Mutational analysis of a nanobody against a Deinococcus IS110 family transposase

A phenylalanine projecting from a helix marks the nanobody's site on the target, an IS110 family transposase from Deinococcus. All structures and binding changes described here are computational predictions, not experimental observations.

Target: MLTLGIDIGKRELYVCLQESLEGNRRIVAQRGPISNNAAGLRKLTDWVGKFTGHQPVQVVMEATNVYWENAAWHFHQLNWSVSVVNPAQVKYFARSVLRRGKTDAMDAEIIASFGSVMALRGCLKRLG

Starting binder: QVQLVESGGGSVQPGGSLRLSCVVSGYTSNTAGVGWFRQVPGKGLEWVSGIRISTGNAYYADSVKGRFTISQDNAKNTVYLQMNSLKPEDTAMYYCAAIRIEKETGSLLFYWGKGTQVTVSS

This is the structural model for those sequences.
């Protein structure tokens, strides 16, 4: 299973593409910043296609404010699965036990990892 | 590959105790932290406790402070959650999670167990 975790900013996106196969997990690729607009979303889609051979990808993002809505619609219209999660508790855990500051790349990694696990458990709420 | 296996869940009356275990198997070098989360059906995931592996420093959510104790046994690659003075509101599926740092990139990989059910019923 391939999962694209997206950290949504007002102007910029950071993404992490992860693969989970039979309990194995790896980061396939990461990218950021990417503009949070139509051109950036097309660029992101093309970039993801390089790794997936145009197979659909599970997209997972955090719903904060309204900045996620355009990205969600973009991938929904491509018939990619789009799920919205609240990773705040996982972010808090990471910051508590690590000596690292906040980064958008770290947040994208958390979102992808959390989404891929919850998808395997059938726990994600998908956008209809 | 890294696997996390929780055990020790079960049913207990209010005021009782349970000890959860999380065995971390596979390539475990660069494991930076291990923690516990819980989820009640229909509600969001709640962080419970975490431990920084390199120091043994323990962290707790306010809702469990003074009742729960996290600890590690590195010789067994195991993290424990001792749960005392259990309340009905502690009823949840408990998940273990681990953070590894990928040595080539410094990127974080999160690993999650399958969960173990804890039921506290009056």
């Amino acid at each position: 299973m391939l999962t694209l975790g997206i950290d949504i900013g007002k102007r910029e996106l950071y993404v992490c593409l992860q693969e989970s196969l039979e309990g194995n997990r790896r980061i396939v690729a990461q990218r950021g910043p990417i503009s949070n607009n139509a051109a950036g979303l097309r660029k992101l889609t093309d970039w993801v296609g390089k790794f997936t051979g145009h197979q659909p990808v599970q997209v997972v993002m955090e719903a904060t404010n309204v900045y996620w809505e355009n990205a969600a619609w973009h991938f929904h219209q491509l018939n990619w699965s789009v799920s919205v999660v609240n990773p705040a508790q996982v972010k808090y855990f990471a910051r508590s036990v690590l000596r690292r500051g906040k980064t958008d790349a770290m947040d994208a990694e958390i979102i992808a990892s959390f989404g891929s696990v919850m998808a395997l458990r059938g726990c994600l709420k998908r956008l209809g | 590959q890294v696997q996390l296996v929780e055990s020790g869940g079960g049913s207990v009356q209010p005021g009782g105790s349970l000890r959860l275990s999380c065995v971390v198997s596979g390539y475990t070098s660069n494991t930076a932290g291990v923690g516990w989360f819980r989820q009640v059906p229909g509600k969001g995931l709640e962080w419970v406790s975490g431990i920084r592996i390199s120091t043994g420093n323990a962290y707790y959510a306010d809702s469990v402070k003074g009742r729960f104790t996290i600890s590690q046994d590195n010789a067994k690659n195991t993290v424990y959650l001792q749960m005392n003075s259990l309340k009905p509101e502690d009823t949840a599926m408990y998940y273990c999670a681990a953070i590894r740092i990928e040595k080539e990139t410094g990127s974080l990989l999160f690993y999650w167990g399958k969960g173990t059910q804890v039921t506290v019923s009056s």

Numbering is sequential along each chain and follows no antibody scheme. At the start, binder Phe37, Trp47 and Ile99 surround that phenylalanine, target Phe93. Each candidate carries mutations in the binder and is compared with its parent, the incumbent, which is the best design so far.

(1) The first candidate combines G33A and V34I in CDR1 with L108I in CDR3. Gly33 and Val34 graze target Phe93, while Leu108 rests against target Leu98 and Met106. These mutations leave the predicted hold on the target far looser. No reliable pose emerges, so contacts cannot explain the cost of such conservative changes.

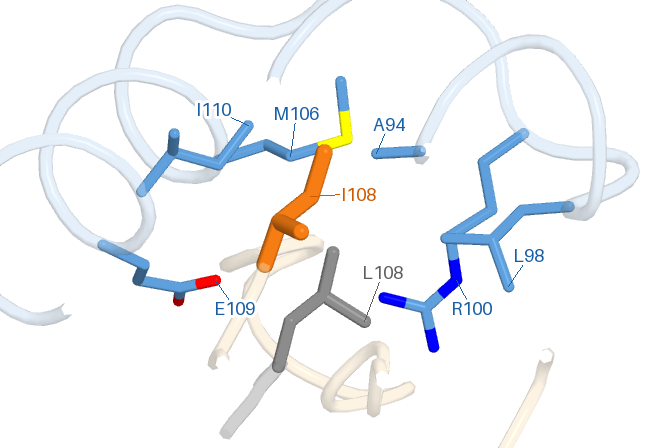
L108I is overlaid on the incumbent's pose near target Leu98 and Met106, with the old side chain gray, the new one orange and target residues blue. The close-ups each come from a single predicted structure, whose polar contacts are dashed; a bond that most other predictions lack is treated as absent in the text.

(2) F110Q replaces a CDR3 ring that contacts target Val90, Ala94, Ile110 and Ser113. The F110Q form is predicted to grip much less tightly. Its placement is uncertain, but a polar amide probably suits this largely nonpolar patch poorly.

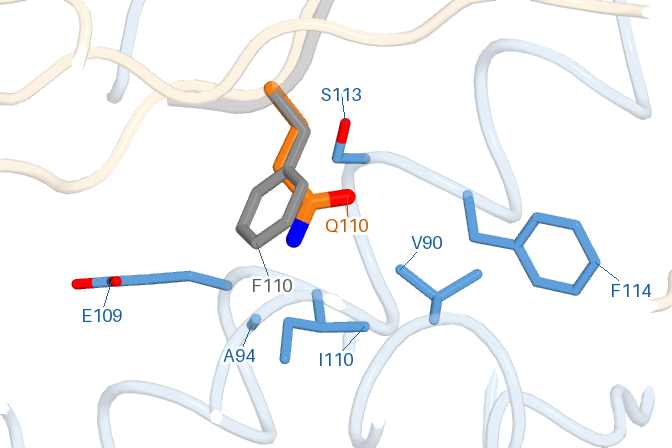
F110Q is overlaid on the incumbent's pose among target Val90, Ala94, Ile110 and Ser113.

(3) V34Q, near target Phe93, accompanies S107I, L108Q and L109I in CDR3. Ser107 hydrogen-bonds to target Gln30 and Glu109, Leu108 meets target Leu98 and Met106, and Leu109 lies against target Arg26 and Ile27. With these in place, predicted binding falls. No dependable pose results; losing the serine hydroxyl or the hydrophobic side chain at 108 could contribute.

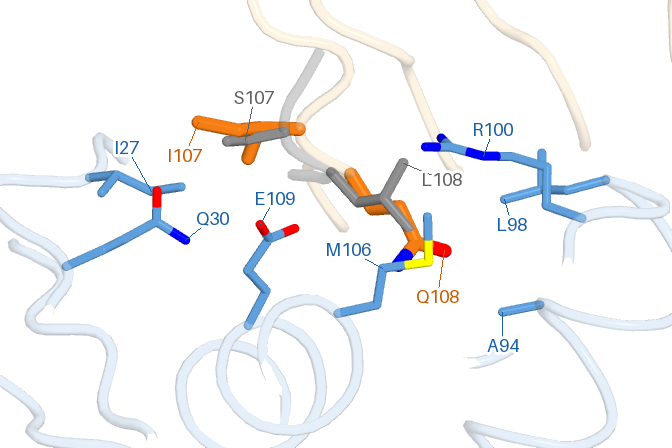
L108Q and S107I appear with target Gln30, Leu98, Met106 and Glu109.

(4) G35W in CDR1 joins I99W, G106Q and F110Q in CDR3. Gly35 and Ile99 adjoin target Phe93, the Gly106 backbone hydrogen-bonds to target Arg100, and Phe110 covers target Val90. The set leaves the modelled hold far looser. The pose is unresolved. F110Q is damaging alone, and two tryptophans may add crowding.

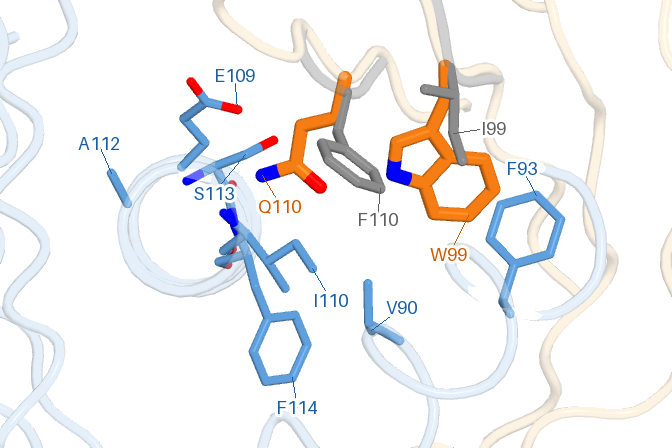
F110Q and I99W are overlaid on the incumbent's pose near target Val90 and Phe93.

(5) G33D, G50R, Y59W and Y111F span all three CDRs. Both glycines brush target Phe93 and Val97, Tyr59 contacts target Ser96 and Val97, and Tyr111 skims target Arg25. This form is expected to grip far less tightly. It cannot be placed reliably, possibly because two charges now face a hydrophobic surface.

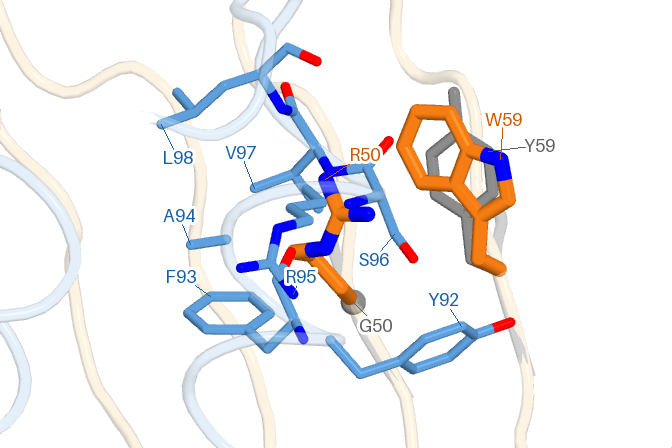
G50R and Y59W are overlaid on the incumbent's pose beside target Phe93, Ser96 and Val97.

(6) V34I, I99L, L108I and F110L exchange one hydrophobic residue for another. Val34 and Ile99 adjoin target Phe93, Leu108 meets target Leu98 and Met106, and Phe110 covers target Val90 and Ala94. With all four in place, predicted binding rises, and this candidate becomes the incumbent. Leu99 and Ile108 keep their predecessors' partners, Leu110 contacts target Val90 and Phe114, and binder Trp112 gains target Met118. A better nonpolar fit is plausible, though no single mutation can be credited. Position 110 evidently need not be aromatic.

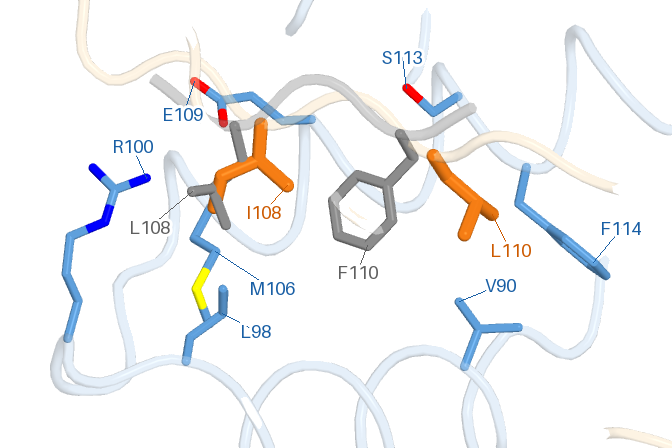
F110L and L108I appear with target Val90, Leu98, Met106 and Phe114.

(7) S107R lengthens a CDR3 residue that now lies against target Ile27. It leaves the computed hold far looser. Arg107 hydrogen-bonds to target Gln30 and the Ile27 backbone, but binder Leu110 and Trp112 lose target Phe114 and Met118, respectively. The larger side chain may gain its local bonds at the expense of packing elsewhere.

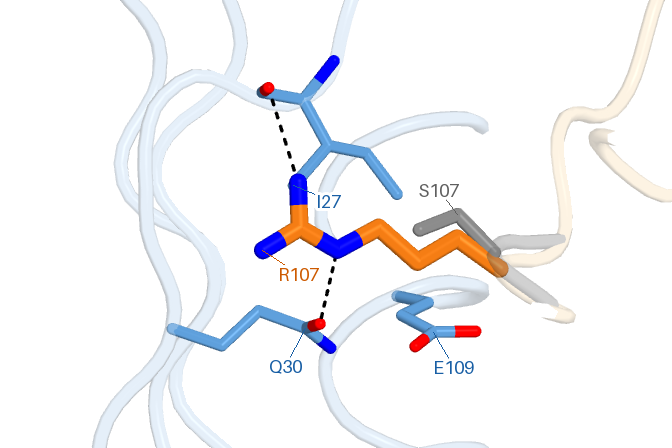
S107R appears with target Ile27, Gln30 and Glu109.

(8) G106P replaces the CDR3 glycine whose backbone bonds to target Arg100. The G106P form is predicted to grip much less tightly. That bond disappears, as do the same contacts with target Phe114 and Met118. Proline lacks an amide hydrogen and restricts the backbone, so it probably distorts the loop.

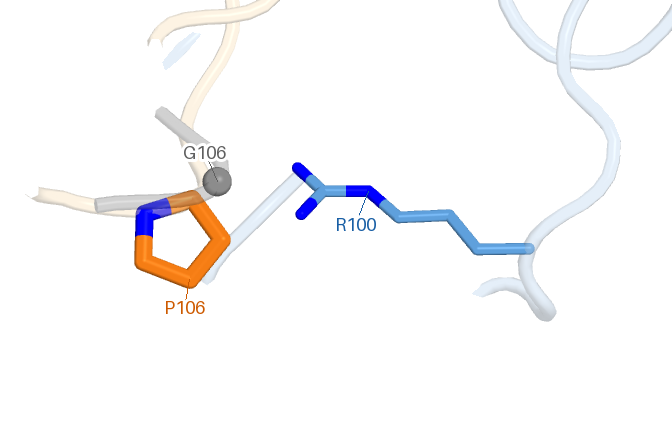
G106P appears beside target Arg100.

(9) G33A accompanies I53T and Y59F in CDR2. Gly33 grazes target Phe93 and Val97, Ile53 has no persistent target contact, and Tyr59 rests on target Val97. With these in place, modelled binding falls sharply. There is no trustworthy pose to explain why.

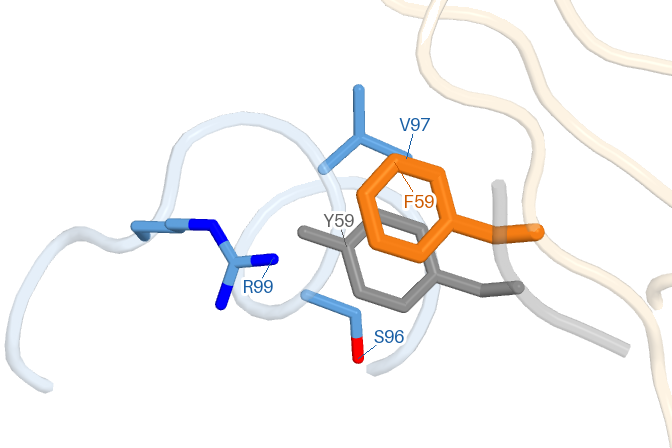
Y59F appears with target Ser96, Val97 and Arg99.

(10) R52Y in CDR2 joins L99F, G106D and S107K. Arg52 hydrogen-bonds to the backbone of target Val97, near the like-charged target Arg99; the others contact target Phe93, Arg100 and Ile27, respectively. The mutations leave the predicted hold far looser. The pose is uncertain, but any relief of repulsion may be outweighed by a lost hydrogen bond or a bulkier CDR3.

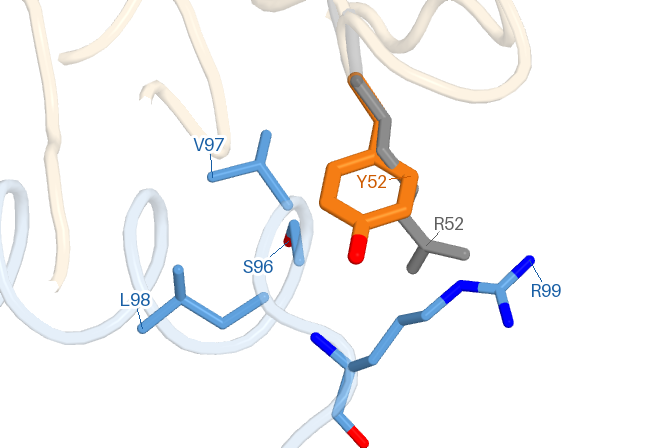
R52Y is overlaid on the incumbent's pose near target Val97 and Arg99.

(11) This candidate carries G50S, S107T, I108R and Y111N. Gly50 and Tyr111 skim target Phe93 and Arg25, respectively, Ser107 meets target Ile27, and Ile108 contacts target Leu98 and Met106. This form is computed to grip far less tightly. No settled pose emerges. One possible cause is a positive charge on a hydrophobic patch near target Arg100.

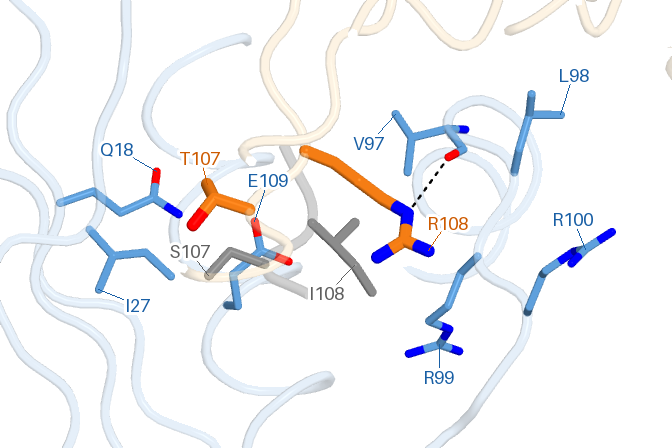
I108R and S107T appear with target Ile27, Leu98, Arg100 and Glu109.

(12) T31V and G33A in CDR1 come with N57T in CDR2. Of the original residues, only Gly33 consistently reaches the target, lightly, at Phe93 and Val97. With the three in place, predicted binding rises, and all are carried forward. Ala33 sits against both target residues, and binder Gln1 regains a contact with target Asn24. The added methyl may fill a small gap, but G33A also occurs in candidates 1 and 9, so any benefit appears to depend on context.

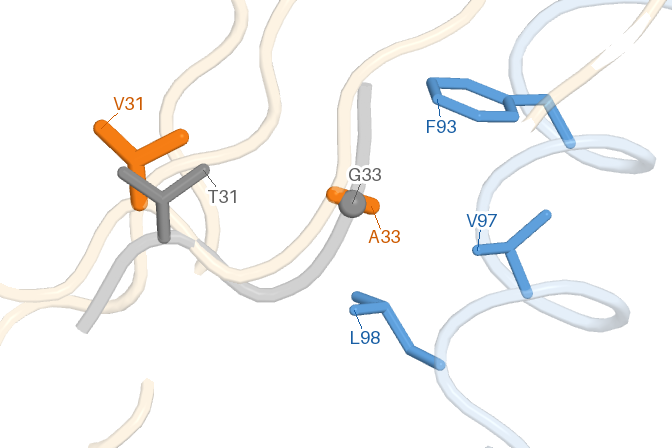
G33A and T31V appear with target Phe93, Val97 and Leu98.

(13) Y59F, now alone, removes the hydroxyl from the CDR2 ring resting on target Val97. It leaves the modelled hold tighter and joins the incumbent. Phe59 keeps the same partner, so contacts do not explain the gain, although a less polar ring may be easier to bury. In hindsight, I53T is a suspect in candidate 9, though it is never tested alone.

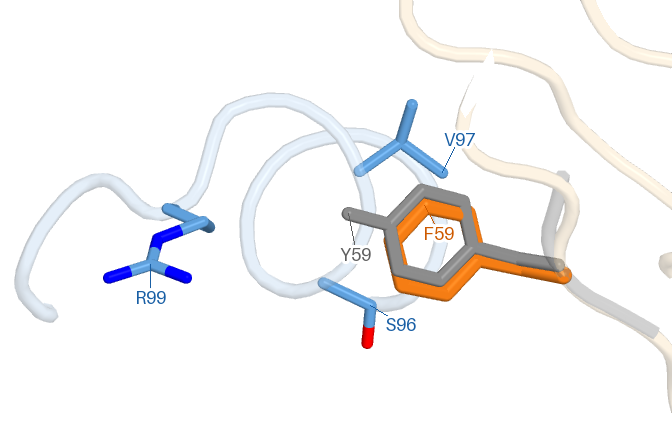
Y59F is shown beside target Ser96, Val97 and Arg99.

(14) A97G, S107I and L109V all lie in CDR3. Ala97 brushes target Phe93, Ser107 again hydrogen-bonds to target Gln30 and Glu109, and Leu109 contacts target Ile27. This form is predicted to grip much less tightly. Ile107 touches the serine's partners without hydrogen-bonding to them, while Gly97 and Val109 lose their predecessors' contacts. Both missing bonds and thinner packing may contribute.

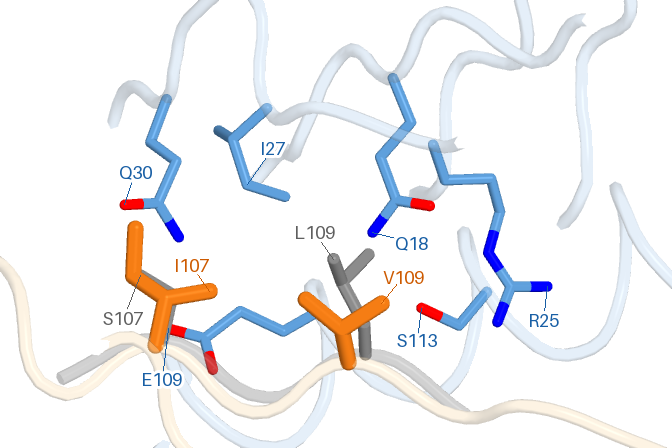
S107I and L109V appear with target Arg25, Ile27, Gln30 and Glu109.

(15) I51T in CDR2 accompanies L110V and Y111R. Ile51 grazes target Val97, Leu110 contacts target Val90 and Phe114, and Tyr111 skims target Arg25. With these in place, computed binding falls steeply. The pose is unreliable, but valine may be too short for its patch, and Arg111 may repel target Arg25.

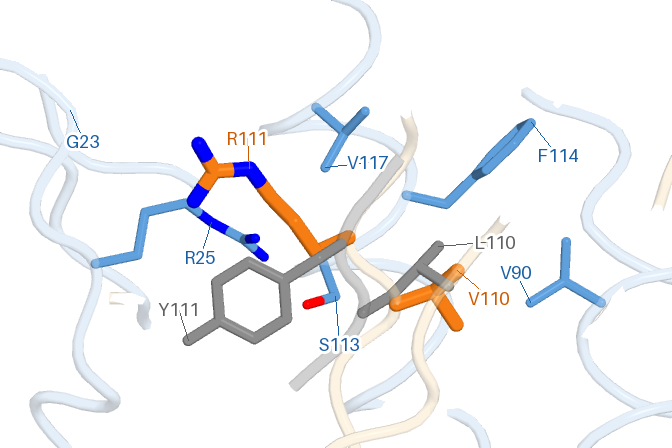
L110V and Y111R are overlaid on the incumbent's pose near target Arg25, Val90 and Phe114.

(16) G35I and A97K replace small residues bordering target Phe93, and L110R replaces the leucine against target Val90 and Phe114. Together they leave the predicted hold far looser. No clear pose is found; added bulk and charge probably conflict with this nonpolar surface.

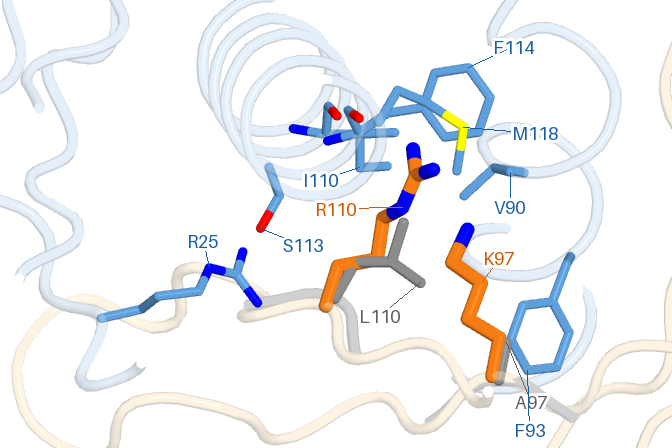
L110R and A97K are overlaid on the incumbent's pose near target Val90, Phe93 and Phe114.

Candidate 13 is the best overall and is predicted to bind far more tightly than the starting design. It carries T31V, G33A, V34I, N57T, Y59F, I99L, L108I and F110L.

Final binder: QVQLVESGGGSVQPGGSLRLSCVVSGYTSNVAAIGWFRQVPGKGLEWVSGIRISTGTAFYADSVKGRFTISQDNAKNTVYLQMNSLKPEDTAMYYCAALRIEKETGSILLYWGKGTQVTVSS

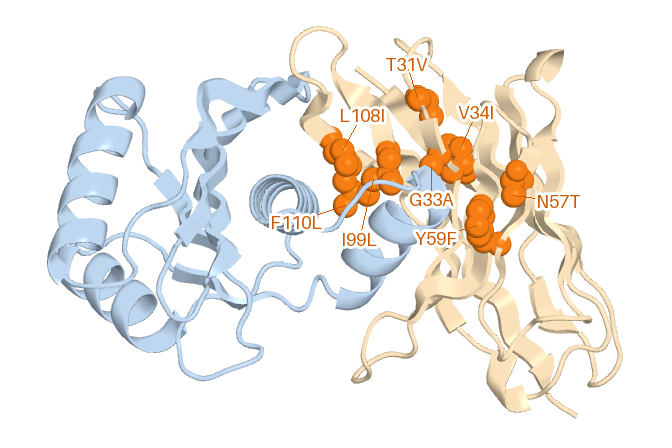
The final complex shows the target in pale blue and the binder in pale orange, with side chains that differ from the start as orange spheres.

The predictions favor a close hydrophobic fit around target Phe93 and Val97, supplied by binder Ala33, Phe37, Trp47, Phe59 and Leu99. Binder Ile108 extends it to target Leu98 and Met106, while Leu45, Leu110 and Trp112 together cover target Val90, Phe114 and Met118. The framework residues among these remain untested by mutation. The favored designs also keep hydrogen bonds through binder Arg52, a flexible Gly106 and a small, polar Ser107.

Single mutations argue most directly against proline at binder position 106, arginine at 107 and glutamine at 110. Combined mutations suggest also avoiding bulk or charge at 33, 35, 50 and 97, polar side chains at 108, and shorter ones at 109 and 110. The predictions favor modest changes in nonpolar shape, and even these need checking in combination.